# Tuning a minibinder against a CoA-binding domain-containing protein

Target, a CoA-binding domain-containing protein: MIFEYAFMDQIVDILTHYKNVAVVGISSNPEKDSYRVAKYLMEHGFRVIPVNPNLSSWEGLKAYPSVSAIEDKVEIVDVFRKPEAVLEVVDDALKVSPKVIWMQEGVVNEEARQLAEKHGINVVMDKCMMKEHIKLANSQR

Starting minibinder, 72 residues: MMSEEEKLKFAKFLLTIIINLIDNMEKRSKQIYEAVEEGGDIKEILEMVEGFIKYNVEPLIKKIEELKEVLQ

Predicted complex (target, then binder):
Amino acid sequence: MIFEYAFMDQIVDILTHYKNVAVVGISSNPEKDSYRVAKYLMEHGFRVIPVNPNLSSWEGLKAYPSVSAIEDKVEIVDVFRKPEAVLEVVDDALKVSPKVIWMQEGVVNEEARQLAEKHGINVVMDKCMMKEHIKLANSQR
Amino acid sequence: MMSEEEKLKFAKFLLTIIINLIDNMEKRSKQIYEAVEEGGDIKEILEMVEGFIKYNVEPLIKKIEELKEVLQ
Repeated sequence: MIFEYAFMDQIVDILTHYKNVAVVGISSNPEKDSYRVAKYLMEHGFRVIPVNPNLSSWEGLKAYPSVSAIEDKVEIVDVFRKPEAVLEVVDDALKVSPKVIWMQEGVVNEEARQLAEKHGINVVMDKCMMKEHIKLANSQR
Repeated sequence: MMSEEEKLKFAKFLLTIIINLIDNMEKRSKQIYEAVEEGGDIKEILEMVEGFIKYNVEPLIKKIEELKEVLQ
């Protein structure tokens, strides 16, 4: 058994099968993790949808005030918010029926995870999409 | 030194990224076209074009060069 094996397959499946990523809490500051990760994702074939109510655009892309405002397909909701704000992000994201809620490093909210899982949404918590994608790329060499 | 089988495995991985970059380029180029058709703000359209080059065209070229290196 198989839970640990299933989790490893899950991350690989997510990163190889989904490409439409809403990056919540994206920053215009190149020194921020949310900027660096979003840039990496775009360079590696993901379609990044910027989400930040304080931005109208990000690197030539339209930015949305919330996940529920996005008119296009959303598969992964990638969360760069302080832990206490994650529950409201997940509740809003339910409206677009994503496949995955991905909470970045340092973003941990058990109540938000349970809410997402209750609605059949896969959760990755406290991991960096960029770091996991680099691990995947290295395993293919 | 990579075996032929390892080269093909990594080539498949790179091609998956390349395919997605090409698909994203089609979408972004259509968005730029639509902005021009609608008489959009030239400064905003230029920003869209700069982002298209920086995050789609340049990465695509880089990934294709990586593919060539793997297959040599």

Two binder helices cover the site. Helix 1 runs from target L136, A137, Q140 and R141, past H44 and G45, to K19, R47 and L61. Helix 2 meets target Y35, K39, M42, E43, H44 and E59. Every structure and binding outcome here is computed, and none is measured.

Each candidate applies its replacements to the running best binder, initially the starting design.

## 1. F10L + N24V + Q31L

Binder F10 rests on target Q140 and R141, N24 hydrogen-bonds to target K19 and the G45 and F46 backbone, and Q31 has no steady partner. The variant is predicted to perform far worse than the running best. L10 keeps only target R141 and V24 only target R47. Valine's side chain cannot hydrogen-bond, a likely part of the cost.

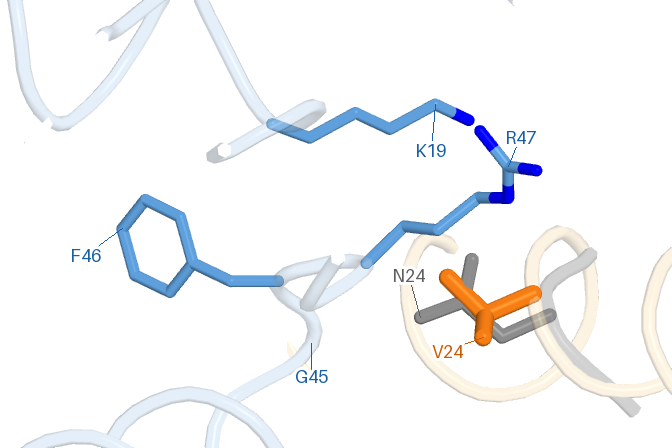
N24V near target K19, G45, F46 and R47, with the old side chain gray, the new one orange and target residues blue. In every panel, a dashed line is a polar contact in that particular model; the text goes by what most predictions agree on, which may be fewer bonds.

## 2. F13N + E47N + M48R

Binder F13 lies against target L136, A137 and Q140, while E47 and M48 graze target G60. As modeled, the combination appears to impair binding severely. R48 settles on target G60 and N13 hydrogen-bonds to target Q140, probably a poor exchange for covering nonpolar L136 and A137.

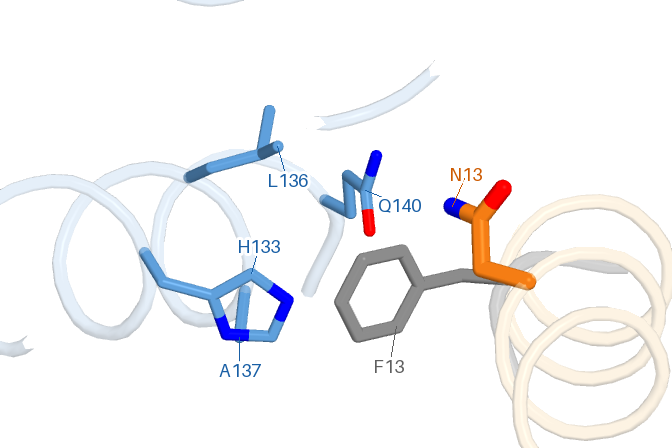
F13N beside target L136, A137 and Q140.

## 3. F10T + G51E

Binder F10 contacts target Q140 and R141, and G51 skims target E59. Under this variant, interaction is expected to be strongly disfavored. No reliable pose emerges, so the cause is uncertain: threonine offers less surface, and glutamate may crowd or repel target E59.

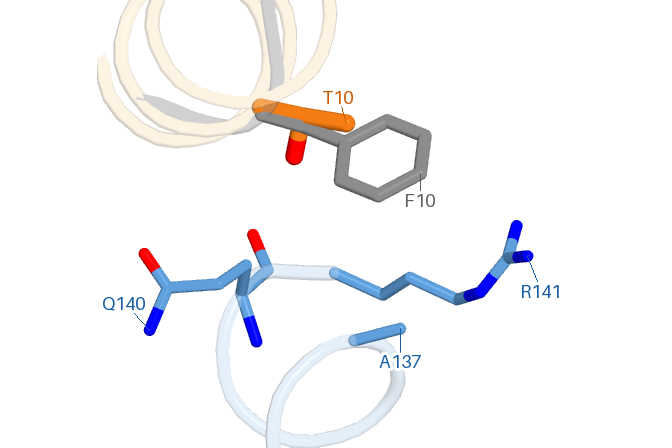
F10T overlaid on the earlier pose, near target Q140 and R141.

## 4. F13T + E47K

Binder F13 covers target L136, A137 and Q140, and E47 brushes target G60. Predicted performance falls far below the running best. K47 stays peripheral, T13 only hydrogen-bonds to target Q140, and binder F10 slips off that residue. Lost hydrophobic packing is again the likely cause.

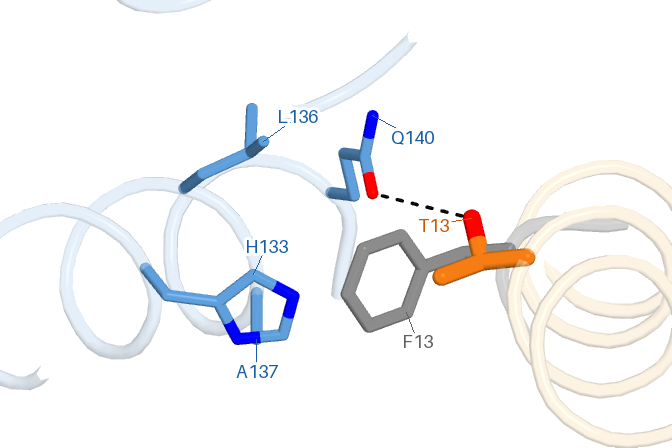
F13T beside target L136, A137 and Q140.

## 5. K9A + L21I + Y55F

Binder K9 touches target Q140, and L21 target G45. Binder Y55 hydrogen-bonds to target Y35 and E59 while lying along K39 and M42. Modeled binding is greatly impaired, and the binder cannot be placed with confidence. The missing tyrosine hydroxyl may matter, but the three effects cannot be separated.

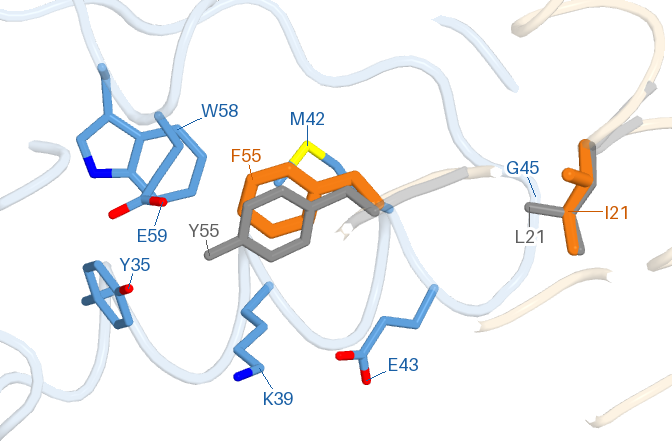
Y55F and L21I overlaid on the earlier pose, near target Y35, M42, G45 and E59.

## 6. K9Q + K63V

Binder K9 leans on target Q140, and K63 hydrogen-bonds to target H44. Interaction is predicted to be heavily disfavored, with no dependable pose. Valine cannot supply that hydrogen bond, though losing either lysine could be responsible.

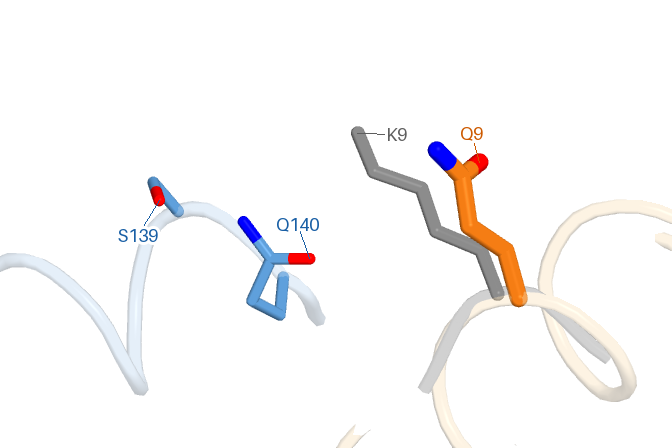
K9Q overlaid on the earlier pose, near target S139 and Q140.

## 7. T16I + K27Y

Binder T16 has no steady contact, while K27 sits against the similarly charged target R47. The variant is predicted to perform better and becomes the running best. Y27 still lies on target R47 and adds a hydrogen bond to target D72. Relief of charge repulsion plausibly helps, although I16, still without a partner, could contribute indirectly.

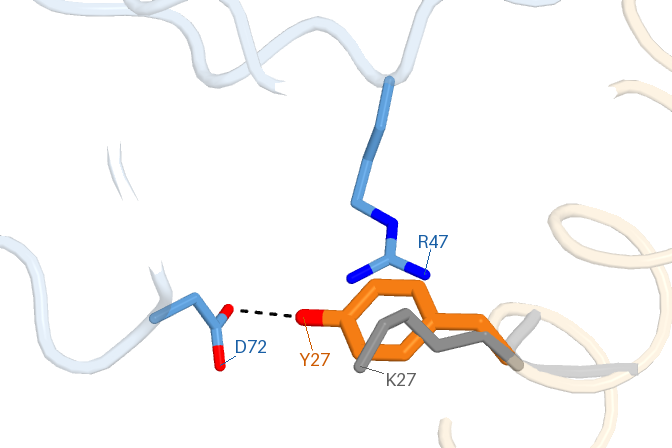
K27Y with target R47 and D72.

## 8. S3T + F13L

Binder S3 makes no lasting contact, and F13 spans target L136, A137 and Q140. In the model, the pair appears to impair binding. T3 stays free, and L13 holds target L136 and A137 but misses Q140, suggesting that leucine has suitable chemistry but too little reach.

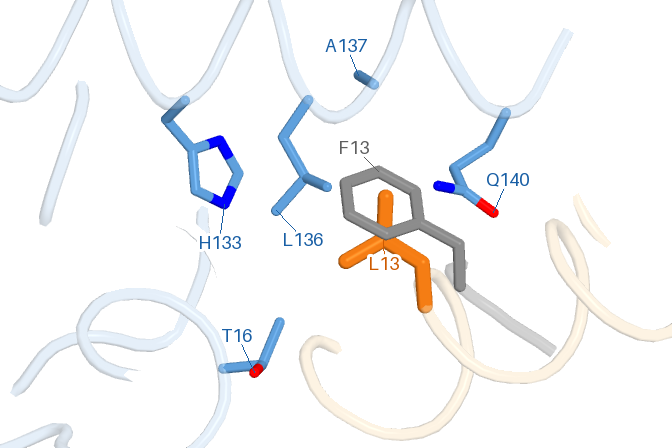
F13L among target T16, L136, A137 and Q140.

## 9. I19E + D23S + Q31D

Binder D23 forms a salt bridge with target K19, whereas I19 and Q31 lack steady partners. Interaction is expected to be favored, and this becomes the running best. S23 hydrogen-bonds to target K19, E19 and D31 remain unengaged, and Y27 loses its bond to target D72. These contacts do not explain the gain.

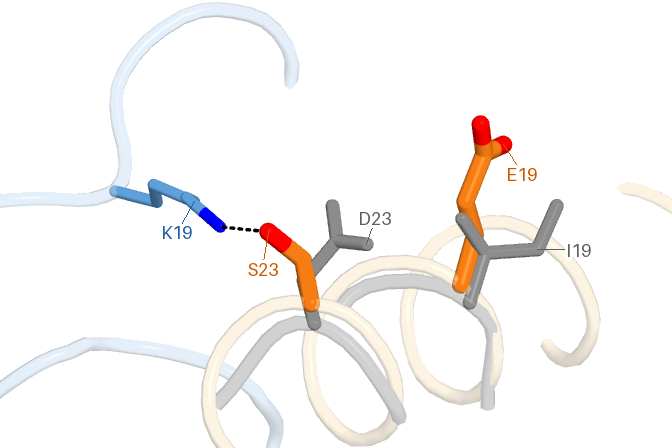
D23S and I19E near target K19.

## 10. F13E + R28L + E47K

Binder F13 sits on target L136, A137 and Q140, R28 on target L61, and E47 at the edge of target G60. The variant is computed to perform far worse than the running best, and its pose is unreliable. A carboxylate is costly to bury, so E13 probably suits the nonpolar patch poorly.

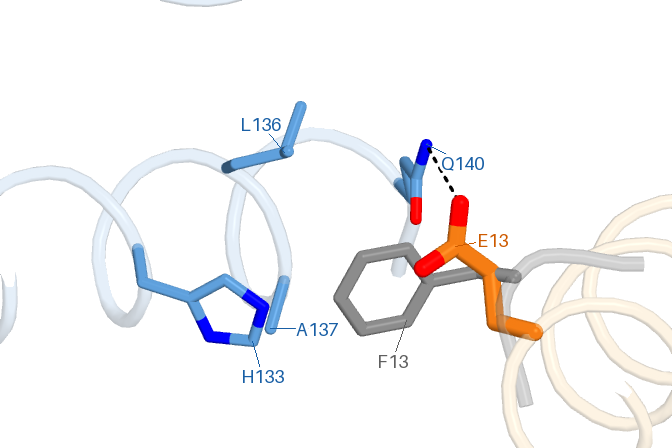
F13E with target L136, A137 and Q140.

## 11. S3T + R28W + F52Y

Binder R28 touches target L61, while S3 and F52 have no regular contact. Modeled binding appears essentially unaffected, so the running best stands. W28 covers target G60 and L61, and binder K54 gains a salt bridge to target E59, but Y55 loses its bond to target Y35. These changes may cancel, or each may matter little.

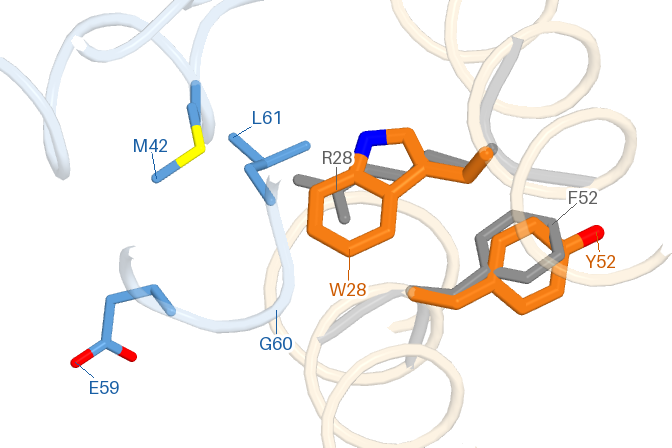
R28W and F52Y near target M42, E59, G60 and L61.

## 12. F13L + F52Y

Binder F13 contacts target L136, A137 and Q140, and F52 has no steady partner. Under this variant, interaction is predicted to be disfavored. L13 again falls short of target Q140, and Y52 adds no contact. Since candidate 11 tolerates both S3T and F52Y, F13L is the likely liability here and in candidate 8.

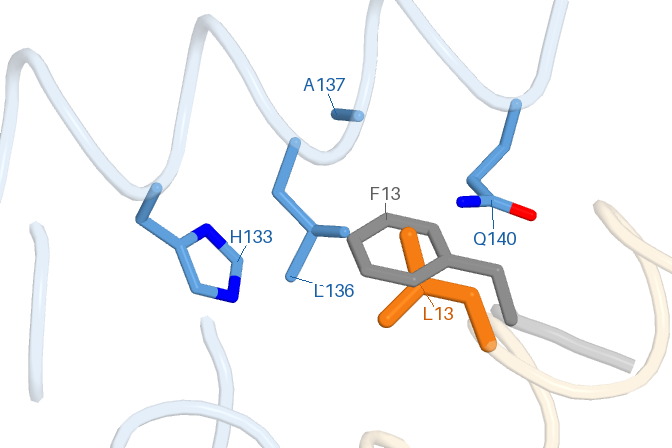
F13L beside target H133, L136, A137 and Q140.

## 13. K9L + R28K + P59R

Binder K9, R28 and P59 rest on target Q140, L61 and E43, respectively. Predicted performance is far worse than the running best, with no trustworthy pose. Arginine complements target E43 in charge but may be too bulky for proline's place, and the other replacements may share the blame.

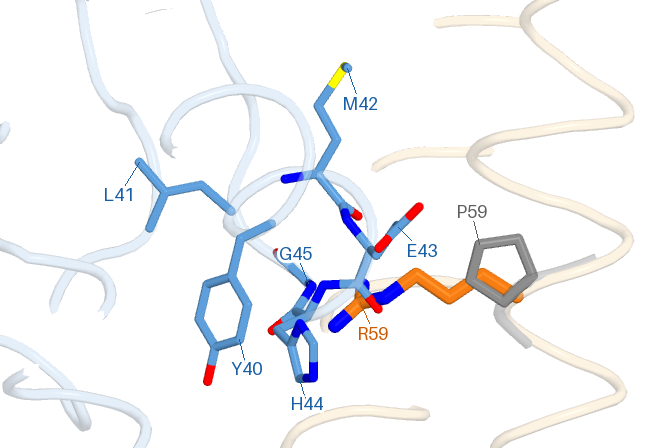
P59R overlaid on the earlier pose, near target M42, E43 and H44.

## 14. P59A + E66Q

Binder P59 touches target E43, and E66 pairs with target R141. The modeled replacements appear to leave binding about the same and are not kept. A59 preserves the packing while Q66 loses the salt bridge, suggesting that a small residue suffices at 59 and the bridge is dispensable.

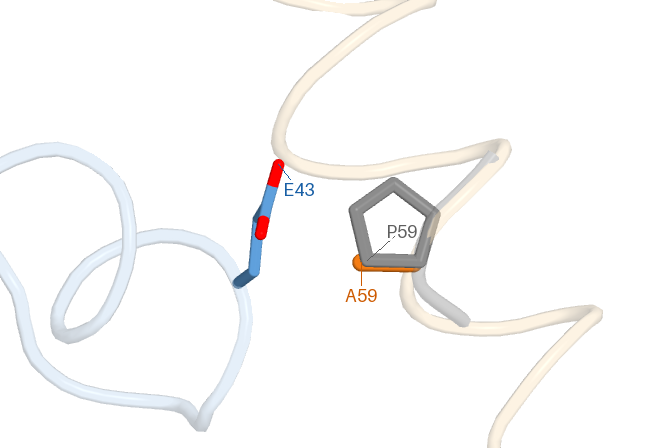
P59A against target E43.

## 15. I17V + Y55L + E66Q

Binder I17 lies on target H44, Y55 hydrogen-bonds to target Y35 and E59, and E66 pairs with target R141. Interaction is expected to be disfavored. V17 and L55 keep their packing partners, but the tyrosine's hydrogen bonds and the salt bridge disappear. With E66Q tolerated in candidate 14, Y55L is the leading suspect.

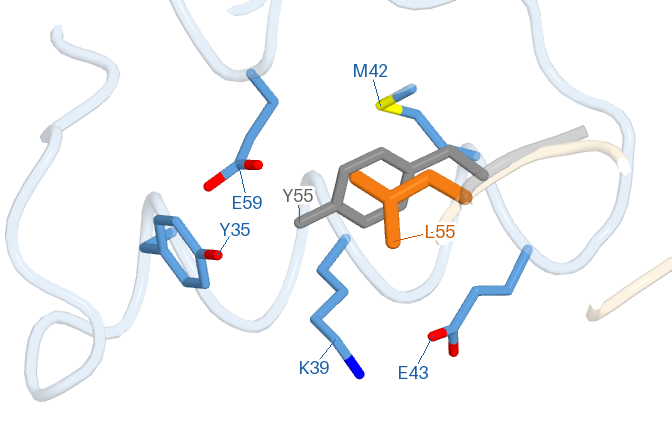
Y55L among target Y35, K39, M42 and E59.

## 16. F10E + R28Q

Binder F10 meets target Q140 and R141, and R28 target L61. The variant is predicted to perform worse than the running best. Q28 retains its partner, and E10 touches target Q140 and forms a salt bridge with R141. That ion pair may not repay the lost aromatic surface.

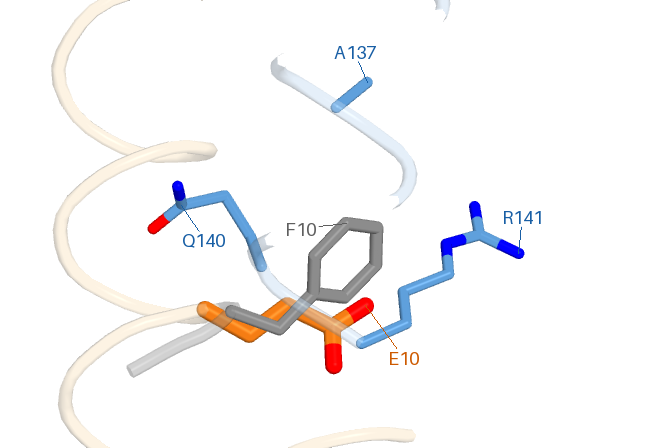
F10E beside target Q140 and R141.

## 17. N24F + Y55A

Binder N24 hydrogen-bonds to the target backbone at G45 and F46, and Y55 engages target Y35, K39, M42 and E59. As modeled, the pair appears to impair binding sharply. F24 spreads over target K19, G45, F46 and R47, while A55 reaches only target M42. Binder N20 and R28 gain hydrogen bonds to the target backbone, apparently too little to replace those lost.

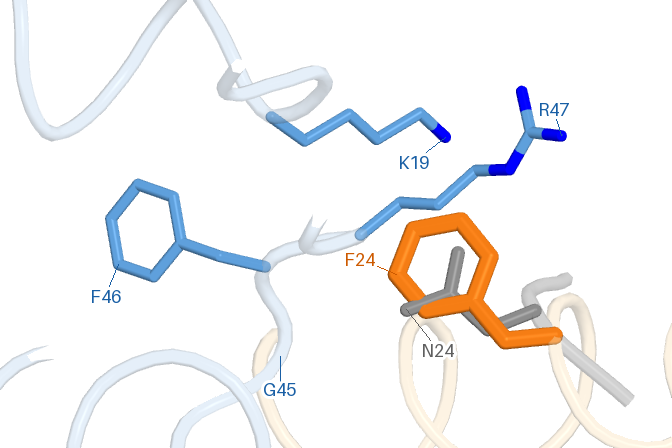
N24F against target K19, G45, F46 and R47.

## 18. E6D + R28M

Binder E6 grazes target Q140, and R28 leans on target L61. Interaction is predicted to be disfavored, although D6 and M28 keep those contacts. Binder Y55 loses its bond to target Y35, but it does so without a net penalty in candidate 11, so the cause is unclear.

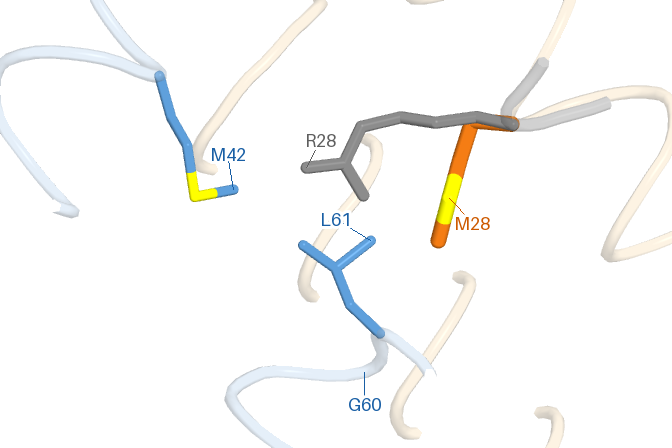
R28M near target M42, G60 and L61.

## The overall best

Candidate 9 is the overall best, carrying T16I + I19E + D23S + K27Y + Q31D. It is predicted to perform far better than the start, with a confidently modeled interface.

Final sequence: MMSEEEKLKFAKFLLIIIENLISNMEYRSKDIYEAVEEGGDIKEILEMVEGFIKYNVEPLIKKIEELKEVLQ

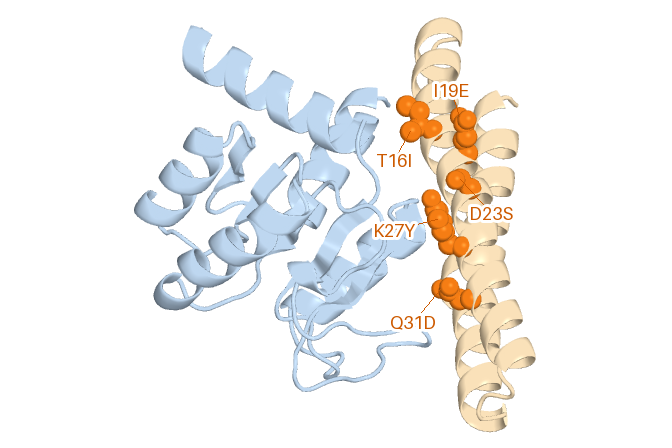
The final complex, with the target pale blue, the binder pale orange and side chains that differ from the start as orange spheres.

## What this target wants

Because replacements come in groups, single-position preferences are inferences. The predictions favor phenylalanine at binder 13 over target L136, A137 and Q140, and at binder 10 against target Q140 and R141. They also favor two polar anchors: binder N24, bonded to the target's G45 and F46 backbone, and binder Y55, whose ring lies on target K39 and M42 while its hydroxyl reaches Y35 and E59.

Around these, the best-predicted binder has tyrosine at 27 beside target R47, serine at 23 beside target K19, and lysines at 9 and 63. Tryptophan at 28, alanine at 59 and glutamine at 66 appear tolerated. The predictions argue against smaller or polar residues at binder 10 and 13, against removing the hydrogen-bonding groups at 24 and 55, and, more tentatively, against positive charge at 27 or bulk at 59.